Fitting a nanobody to a lincosamide nucleotidyltransferase

The nanobody covers a patch of this lincosamide nucleotidyltransferase from Weizmannia sp. CD-2023 made of two helices, a strand and adjoining loops. The surface mixes hydrophobic side chains with acidic ones and exposed backbone. All structures and binding outcomes here are computed, not measured.

Target: MTKKEHTTITELFQVLDLLESLDMQFWLDGGWGVDVLYGQQTRLHRDIDIDFDANYTDQLLDLLQERGYQIETNWLPTRVELYSKELGYIDIHPFCLECGRHFQTSRLGWRLV

Starting nanobody: QVQLVESGGGSVQAGGSLRLSCAASGSIDSNSLTGWYRQAPGKQRELVAAIMSDGITEYADFVKGRFTISRDNAKNTVYLQMNSLKPEDTAVYYCKALSFRRSGGYLSYGYWGQGTQVTVSS

This is the structural model for those sequences.
């Protein structure tokens, strides 16, 4: 069975609706984040990239796995990549609200908080 | 604050048409991505169609070309034209929009309207 190569606007809505069910702060980042901000889809996106309140890491992973996501890459505390046949790839990135940064960056990965 | 108001619902015979409107008012924060959802009694709310402000659209498989989503950026309004209506289309229809907050890189998720009832009689 071939894995999804891209995520769609429909899948983006479905993923965001799922995440909303947690009372958790999160942000859309990456290529989808840029395209939604700009109001134009500039390319096909493989992943939906999410930054989220690191305090919810276990709850978010449980929710995603209950929805049929399986962990493909576990690089906690930096990121986890998961895949679902229904919804495609998601990359989740823990964010420390108290310190205003991701837990790990290989360089200056972001400049806004 | 963005406010969404759905309108255009009503009762119609099978095979008929309705046009729903989702008017947005409020700040100029991006409403670049809007979706129409529906919820029939006793069922989960489901996405029907979505549109980005550049005009790219997507549809659920069950619409089968019967529905068309469109937008008028000047009026800040998104439409759902529903043709060839079937009794199975009976539901409350909701619109949802994404809003982006510039400060902090934060995407404020999501504003819902109050819903508009569509009833299709056989």
């Amino acid at each position: 069975m071939t894995k999804k190569e891209h995520t769609t606007i429909t899948e983006l809505f479905q993923v965001l609706d799922l995440l909303e069910s947690l009372d958790m702060q999160f942000w859309l980042d990456g290529g989808w984040g840029v395209d939604v901000l700009y109001g134009q889809q500039t390319r096909l996106h493989r992943d939906i990239d999410i930054d989220f309140d690191a305090n919810y890491t276990d709850q978010l992973l449980d929710l995603l796995q209950e929805r049929g996501y399986q962990i493909e890459t576990n690089w906690l505390p930096t990121r986890v990549e998961l895949y679902s046949k229904e919804l495609g790839y998601i990359d989740i990135h823990p964010f420390c609200l108290e310190c205003g940064r991701h837990f790990q960056t290989s360089r200056l990965g972001w400049r806004l908080v | 604050q963005v406010q969404l108001v759905e309108s255009g619902g009503g009762s119609v015979q099978a095979g008929g048409s309705l046009r729903l409107s989702c008017a947005a008012s409020g700040s100029i924060d991006s409403n670049s991505l809007t979706g129409w959802y529906r919820q029939a009694p006793g069922k989960q709310r489901e996405l029907v169609a979505a549109i980005m402000s550049d005009g790219i659209t997507e549809y659920a498989d069950f619409v089968k070309g019967r529905f068309t989503i469109s937008r008028d950026n000047a009026k800040n309004t998104v439409y759902l034209q529903m043709n060839s209506l079937k009794p199975e289309d009976t539901a409350v229809y909701y619109c949802k929009a994404l809003s982006f907050r510039r400060s902090g890189g934060y995407l404020s998720y999501g504003y819902w309207g109050q819903g508009t009832q569509v009833t299709v009689s056989s």

Numbering runs sequentially along each chain, without an antibody scheme. Swaps are always in the binder, and target residues are labelled as such. Each design is built on and compared with the baseline, the best so far.

1. Q: D54 in CDR2 touches target Q40 and hydrogen-bonds to the backbone of target G39 and Q41. Is predicted binding diminished by D54L? A: Yes, diminished. Leucine keeps the G39 bond but cannot make side-chain hydrogen bonds. The pose shifts, and binder S53 loses its own bond to target G39.

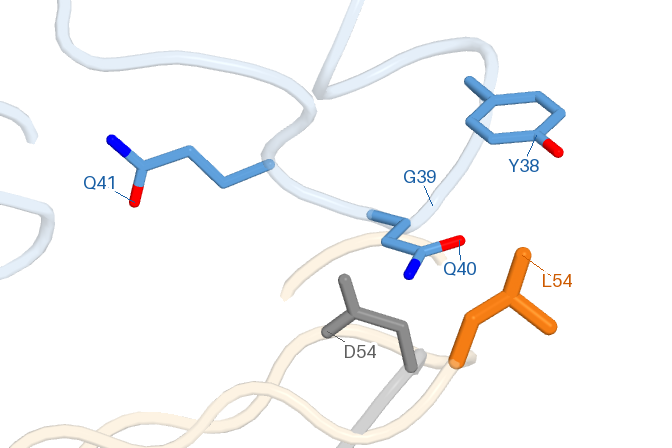
D54L beside target Y38 to Q41, with the old side chain gray, the new one orange and target residues blue. Throughout, dashed lines are the polar contacts of just the one model drawn; the text follows the consensus of the predictions, so the two can differ.

2. Q: Binder T34 grazes target F13, G105 has no steady contact, and Y109 lies against target L16, E20 and F26 while bonding to D17. Could you say whether T34V+G105V+Y109F is predicted to be favourable? A: Neutral. All three new residues only brush the target, so Y109's contacts appear dispensable here.

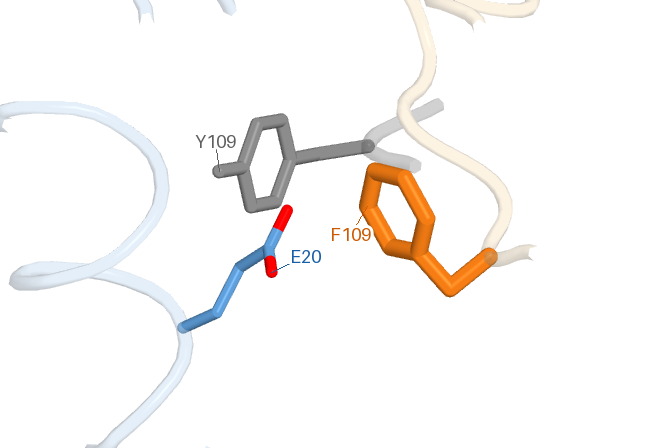
Y109F near target E20, with the old binder laid onto the new pose.

3. Q: E58 in CDR2 rests on target T8 and I9, hydrogen-bonding to I9's backbone and to T10. What happens to predicted binding with E58M? A: It goes down. Methionine keeps only the I9 contact, and the lost bonds at the start of this helix probably explain the drop.

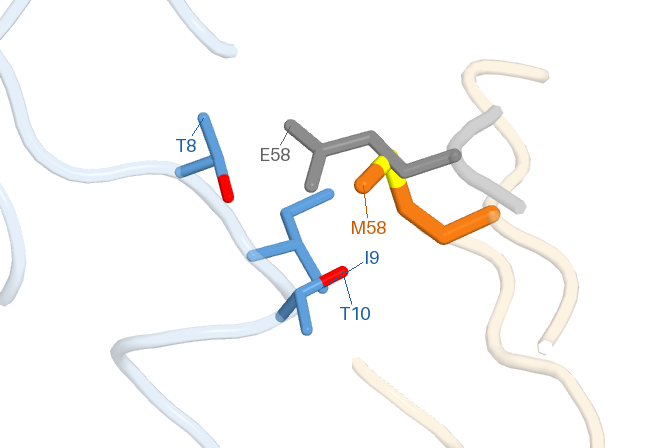
E58M beside target T8, I9 and T10.

4. Q: Binder D54 and E58 hold the contacts just described, while S103 and S108 in CDR3 have no steady partners. Is D54R+E58D+S103N+S108Y predicted to be harmful? A: No, beneficial, and it becomes the baseline. R54 bonds to the backbone of target Y38 and G39, D58 to target T8 and T10, and N103 through backbone to target W27. Y108 covers target L16, E20 and F26, bonding to E20 and pairing backbones with F26. Any of the four may contribute.

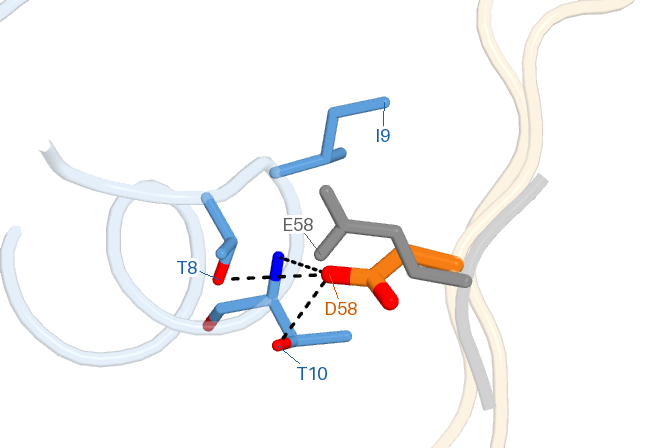
E58D beside target T8, I9 and T10.

5. Q: Binder N31 touches target L37, R54 lies along target Y38 to Q40, and G105 grazes target W27. Does N31F+R54N+G105K improve predicted affinity? A: No, it is poorer. K105 forms salt bridges with target D29 and D51, but F31 finds no partner, N54 lets go of target Y38, and Y108 loses its backbone pairing. Those losses may outweigh the bridges.

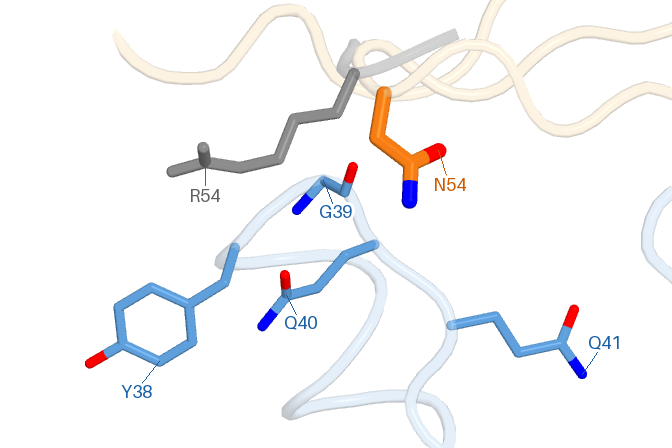
R54N beside target Y38 to Q41.

6. Q: G110 in CDR3 sits lightly against target E20. Is predicted binding diminished by G110N? A: Yes. Asparagine bonds to E20, but Y108's backbone bond to target F26 disappears. The loop may need glycine's flexibility.

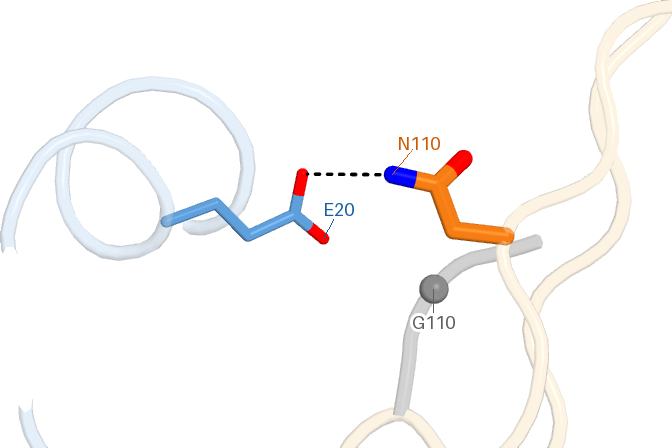
G110N beside target E20.

7. Q: N31 in CDR1 touches target L37. Is N31L favourable in the model? A: Neither favourable nor harmful. Leucine makes no lasting contact, suggesting that this one matters little.

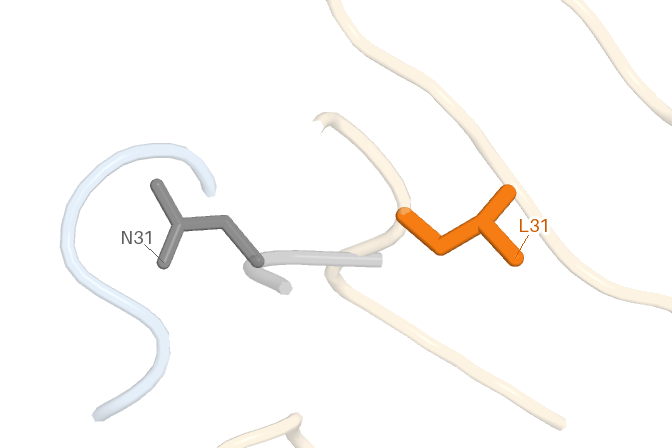
N31L, with the old binder laid onto the new pose and no target residue close enough to draw.

8. Q: In CDR3, L98 rests on target F13, G105 grazes target W27, and L107 leans on that same tryptophan. What happens to predicted binding with L98S+G105R+L107A? A: It falls. R105 pairs with target D29 and D51, but S98 and A107 hardly reach the target. Charge probably fails to replace the lost hydrophobic contact.

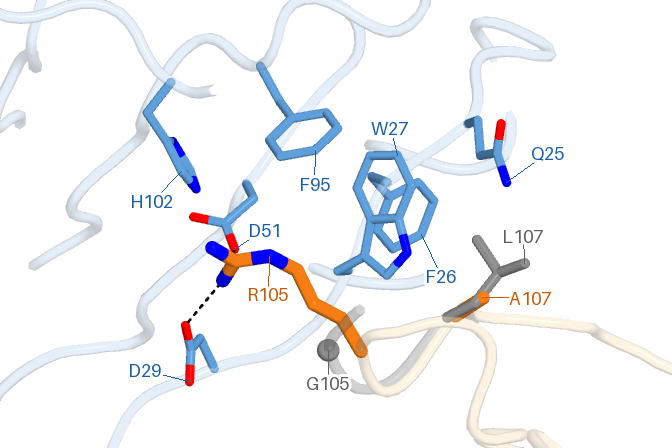
G105R and L107A near target F26, W27, D29, D51 and H102.

9. Q: Binder K96 forms salt bridges with target D17 and E20, and F100 touches target L16, L28 and V36. Binder Y106 pairs backbones with target L28 and covers G33 and L37. Is K96N+F100V+Y106D predicted to be harmful? A: Yes, severely. No reliable pose emerges, so contacts cannot explain it. Removing the bridges and putting an acid against a hydrophobic patch are both plausible causes.

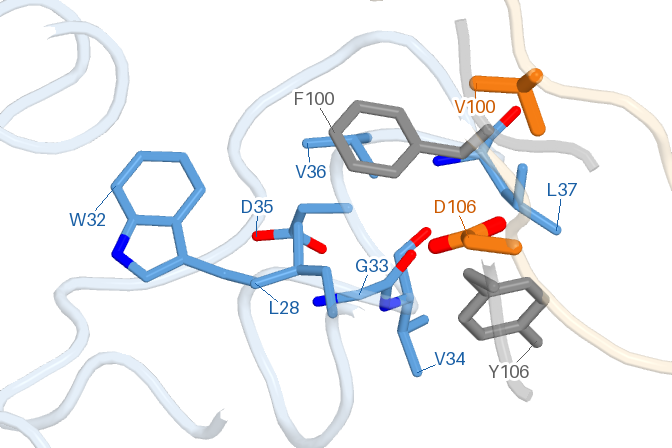
Y106D and F100V near target L28, G33, V36 and L37, with the variant laid onto the earlier pose.

10. Q: Binder R54 and, faintly, G55 meet target G39, while Y106 and Y108 pair with the target strand at L28 and F26. Does R54N+G55F+Y106V+Y108L improve predicted affinity? A: No, it is about equal. N54 and F55 make no steady contact, but V106 keeps the tyrosine's contacts and L108 settles on target L16 and L28. Neither ring seems essential in this combination.

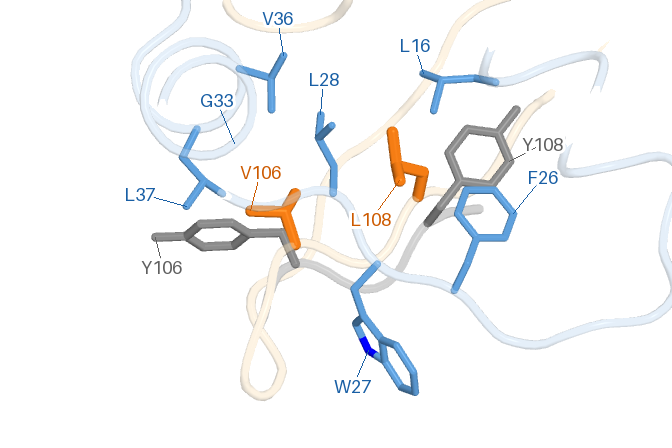
Y106V and Y108L near target L16, F26, L28, G33 and L37.

11. Q: Binder N31 touches target L37, S32 has no steady partner, and F100 sits on target L16, L28 and V36. Is predicted binding diminished by N31I+S32G+F100V? A: No, it is greatly enhanced, giving a new baseline. V100 nestles against target L28, V36 and L37, G32 skims the surface, and I31 stays clear. Smaller residues may let the loops seat better, though no single swap can take the credit.

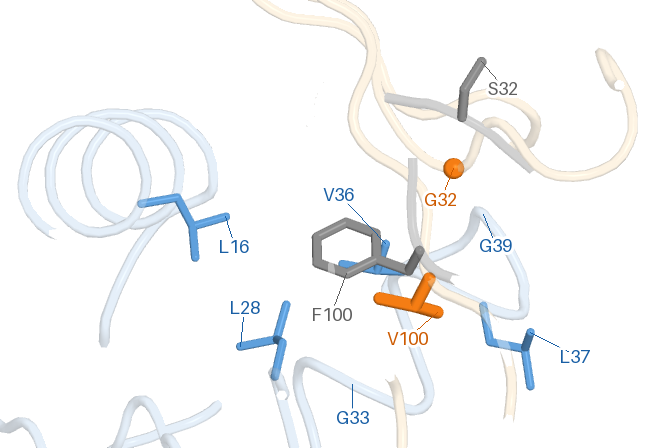
F100V and S32G near target L28, V36, L37 and G39.

12. Q: Binder M52 spans target I9, D35 and G39 to Q41, S53 pairs backbones with target G39, and D58 bonds to target T10. Is M52L+S53I+D58R predicted to be favourable? A: No, unfavourable. I53 keeps the backbone bond, but L52 misses target D35 and R58 loses target T10. The latter echoes E58M and may be the main cost.

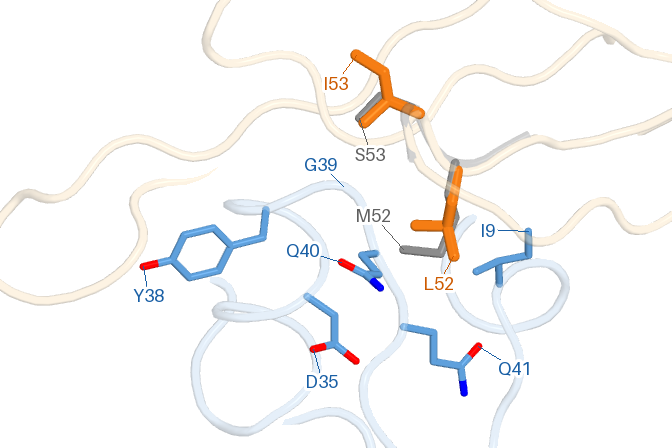
M52L and S53I near target I9, D35 and Y38 to Q41.

13. Q: Binder Y106 pairs backbones with target L28 and covers G33, V34 and L37. What happens to predicted binding with Y106L? A: It drops sharply. Leucine retains only target G33 and L37. Valine kept the L28 pairing on an earlier baseline, so holding the backbone in place may matter more than ring size.

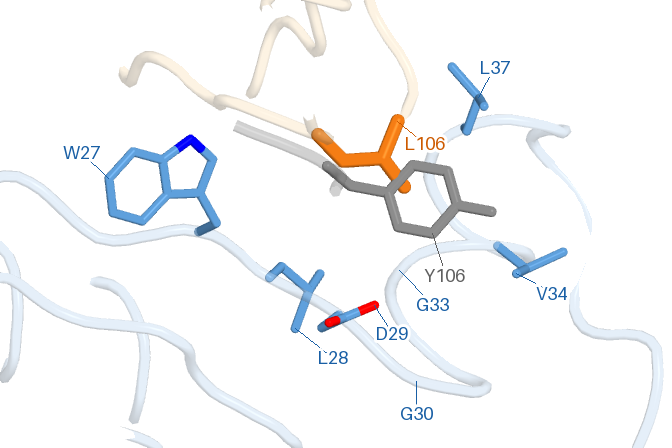
Y106L near target L28, G33, V34 and L37.

14. Q: Binder S53 bonds to target G39, D58 to target T10, and Y106 to target L28. Is S53G+D58S+Y106E predicted to be harmful? A: Yes, very. G53 and S58 keep their bonds, but E106 abandons the hydrophobic patch and touches only target W27. That makes it the likeliest cause, although R54 also loses its hydrogen bonds.

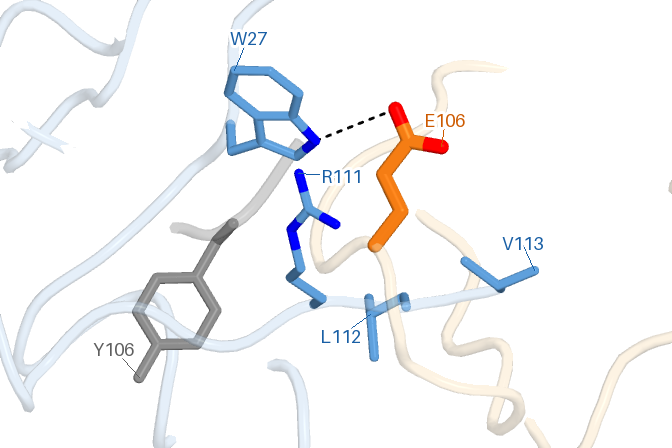
Y106E near target W27 and R111 to V113, with the old binder laid onto the new pose.

15. Q: Binder L107 leans on target W27. Does L107Y improve predicted affinity? A: No, it is far poorer. Tyrosine still meets W27, but N103 and Y108 lose their backbone bonds to the target strand. The bulkier ring may displace the loop.

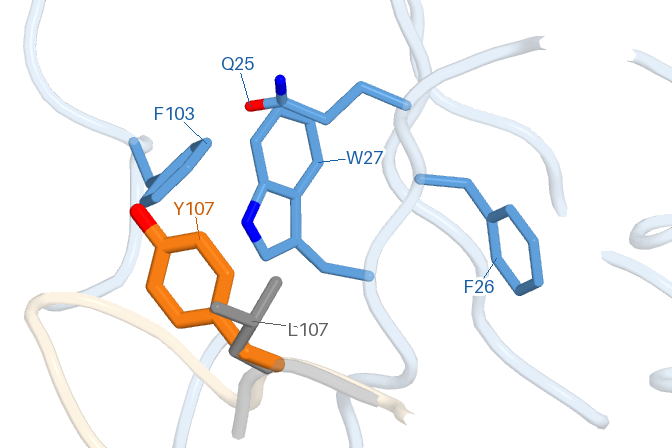
L107Y near target Q25, F26, W27 and F103.

16. Q: With binder L107 against target W27, is predicted binding diminished by L107I? A: Yes, greatly. Isoleucine also touches W27, yet the same two bonds vanish. Since it matches leucine in size, shape is the likely issue.

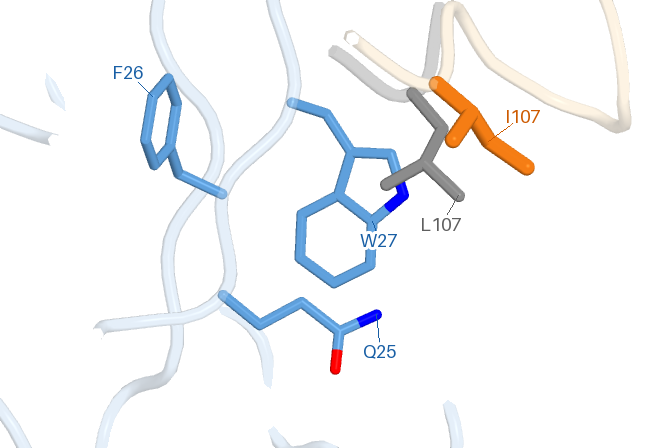
L107I beside target Q25, F26 and W27.

17. Q: Binder Y108 covers target L16, E20 and F26, bonding to the last two. Is Y108K favourable in the model? A: No, strongly unfavourable. Lysine finds no steady partner despite the nearby acid, and N103 and Y106 lose their strand bonds. Given the tolerated leucine, this spot seems to prefer hydrophobic bulk to charge.

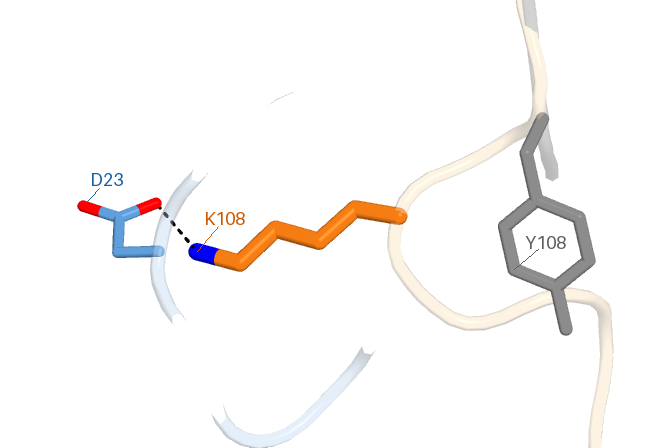
Y108K near target D23, with the old binder laid onto the new pose.

18. Q: Binder T34 grazes target F13, L98 rests on it, and R54 bonds to the backbone of target Y38 and G39. What happens to predicted binding with T34I+R54Q+L98I? A: It stays put. Both isoleucines preserve the old contacts. Q54 keeps the G39 bond while losing the one to Y38, which appears optional.

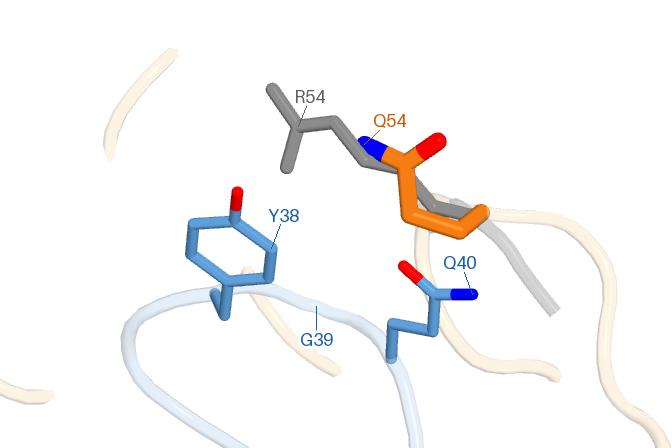
R54Q beside target Y38, G39 and Q40.

19. Q: L33 in CDR1 touches target I9, F13 and V36. Is L33A predicted to be harmful? A: No, beneficial, and it becomes the baseline. Alanine keeps only F13, but M52 now reaches target W32, L98 target L16, and L107 target Q25. Trimming the leucine may let its neighbours settle closer.

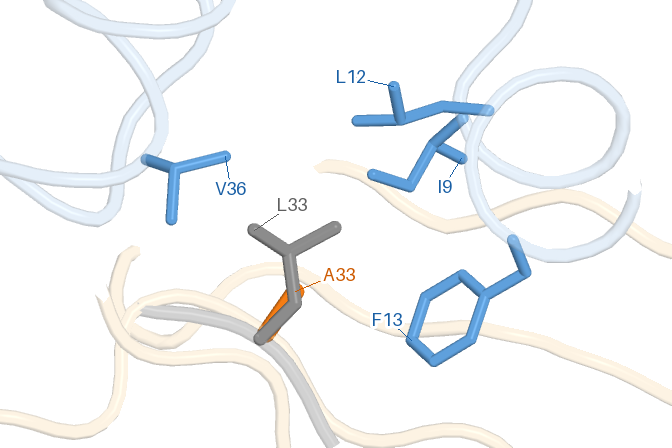
L33A near target I9, L12, F13 and V36.

That last design is the best overall, with a confident modelled interface and far better predicted binding than the start. It carries N31I+S32G+L33A+D54R+E58D+F100V+S103N+S108Y.

Final nanobody: QVQLVESGGGSVQAGGSLRLSCAASGSIDSIGATGWYRQAPGKQRELVAAIMSRGITDYADFVKGRFTISRDNAKNTVYLQMNSLKPEDTAVYYCKALSVRRNGGYLYYGYWGQGTQVTVSS

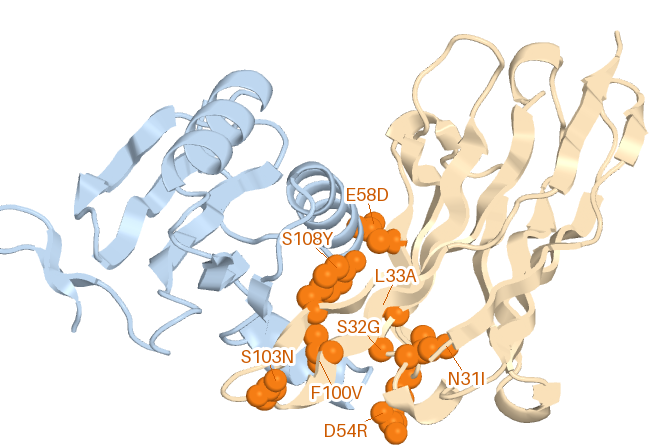
The final complex, with the target pale blue, the binder pale orange and side chains that differ from the start as orange spheres.

The predictions favor a CDR3 that pairs backbones with the target strand at F26 and L28. That goes with tyrosines at binder 106 and 108 (valine and leucine are tolerated in one combination) and leucine at 107. Binder V100 covers target L28, V36 and L37, while Y37, L47, A50 and L98 surround target F13, with a small residue favored at 33. Binder K96, never swapped alone, meets target D17 and E20. In CDR2, the predictions favor M52 across target I9 and Q40, a polar residue at 54, and an acid at 58 bonding to target T10.

They disfavor acids or leucine at binder 106, lysine at 108, replacements for L107, asparagine at 110, and side chains at 58 that give up target T10. Above all, new contacts do not appear to repay the loss of backbone bonds to the target strand.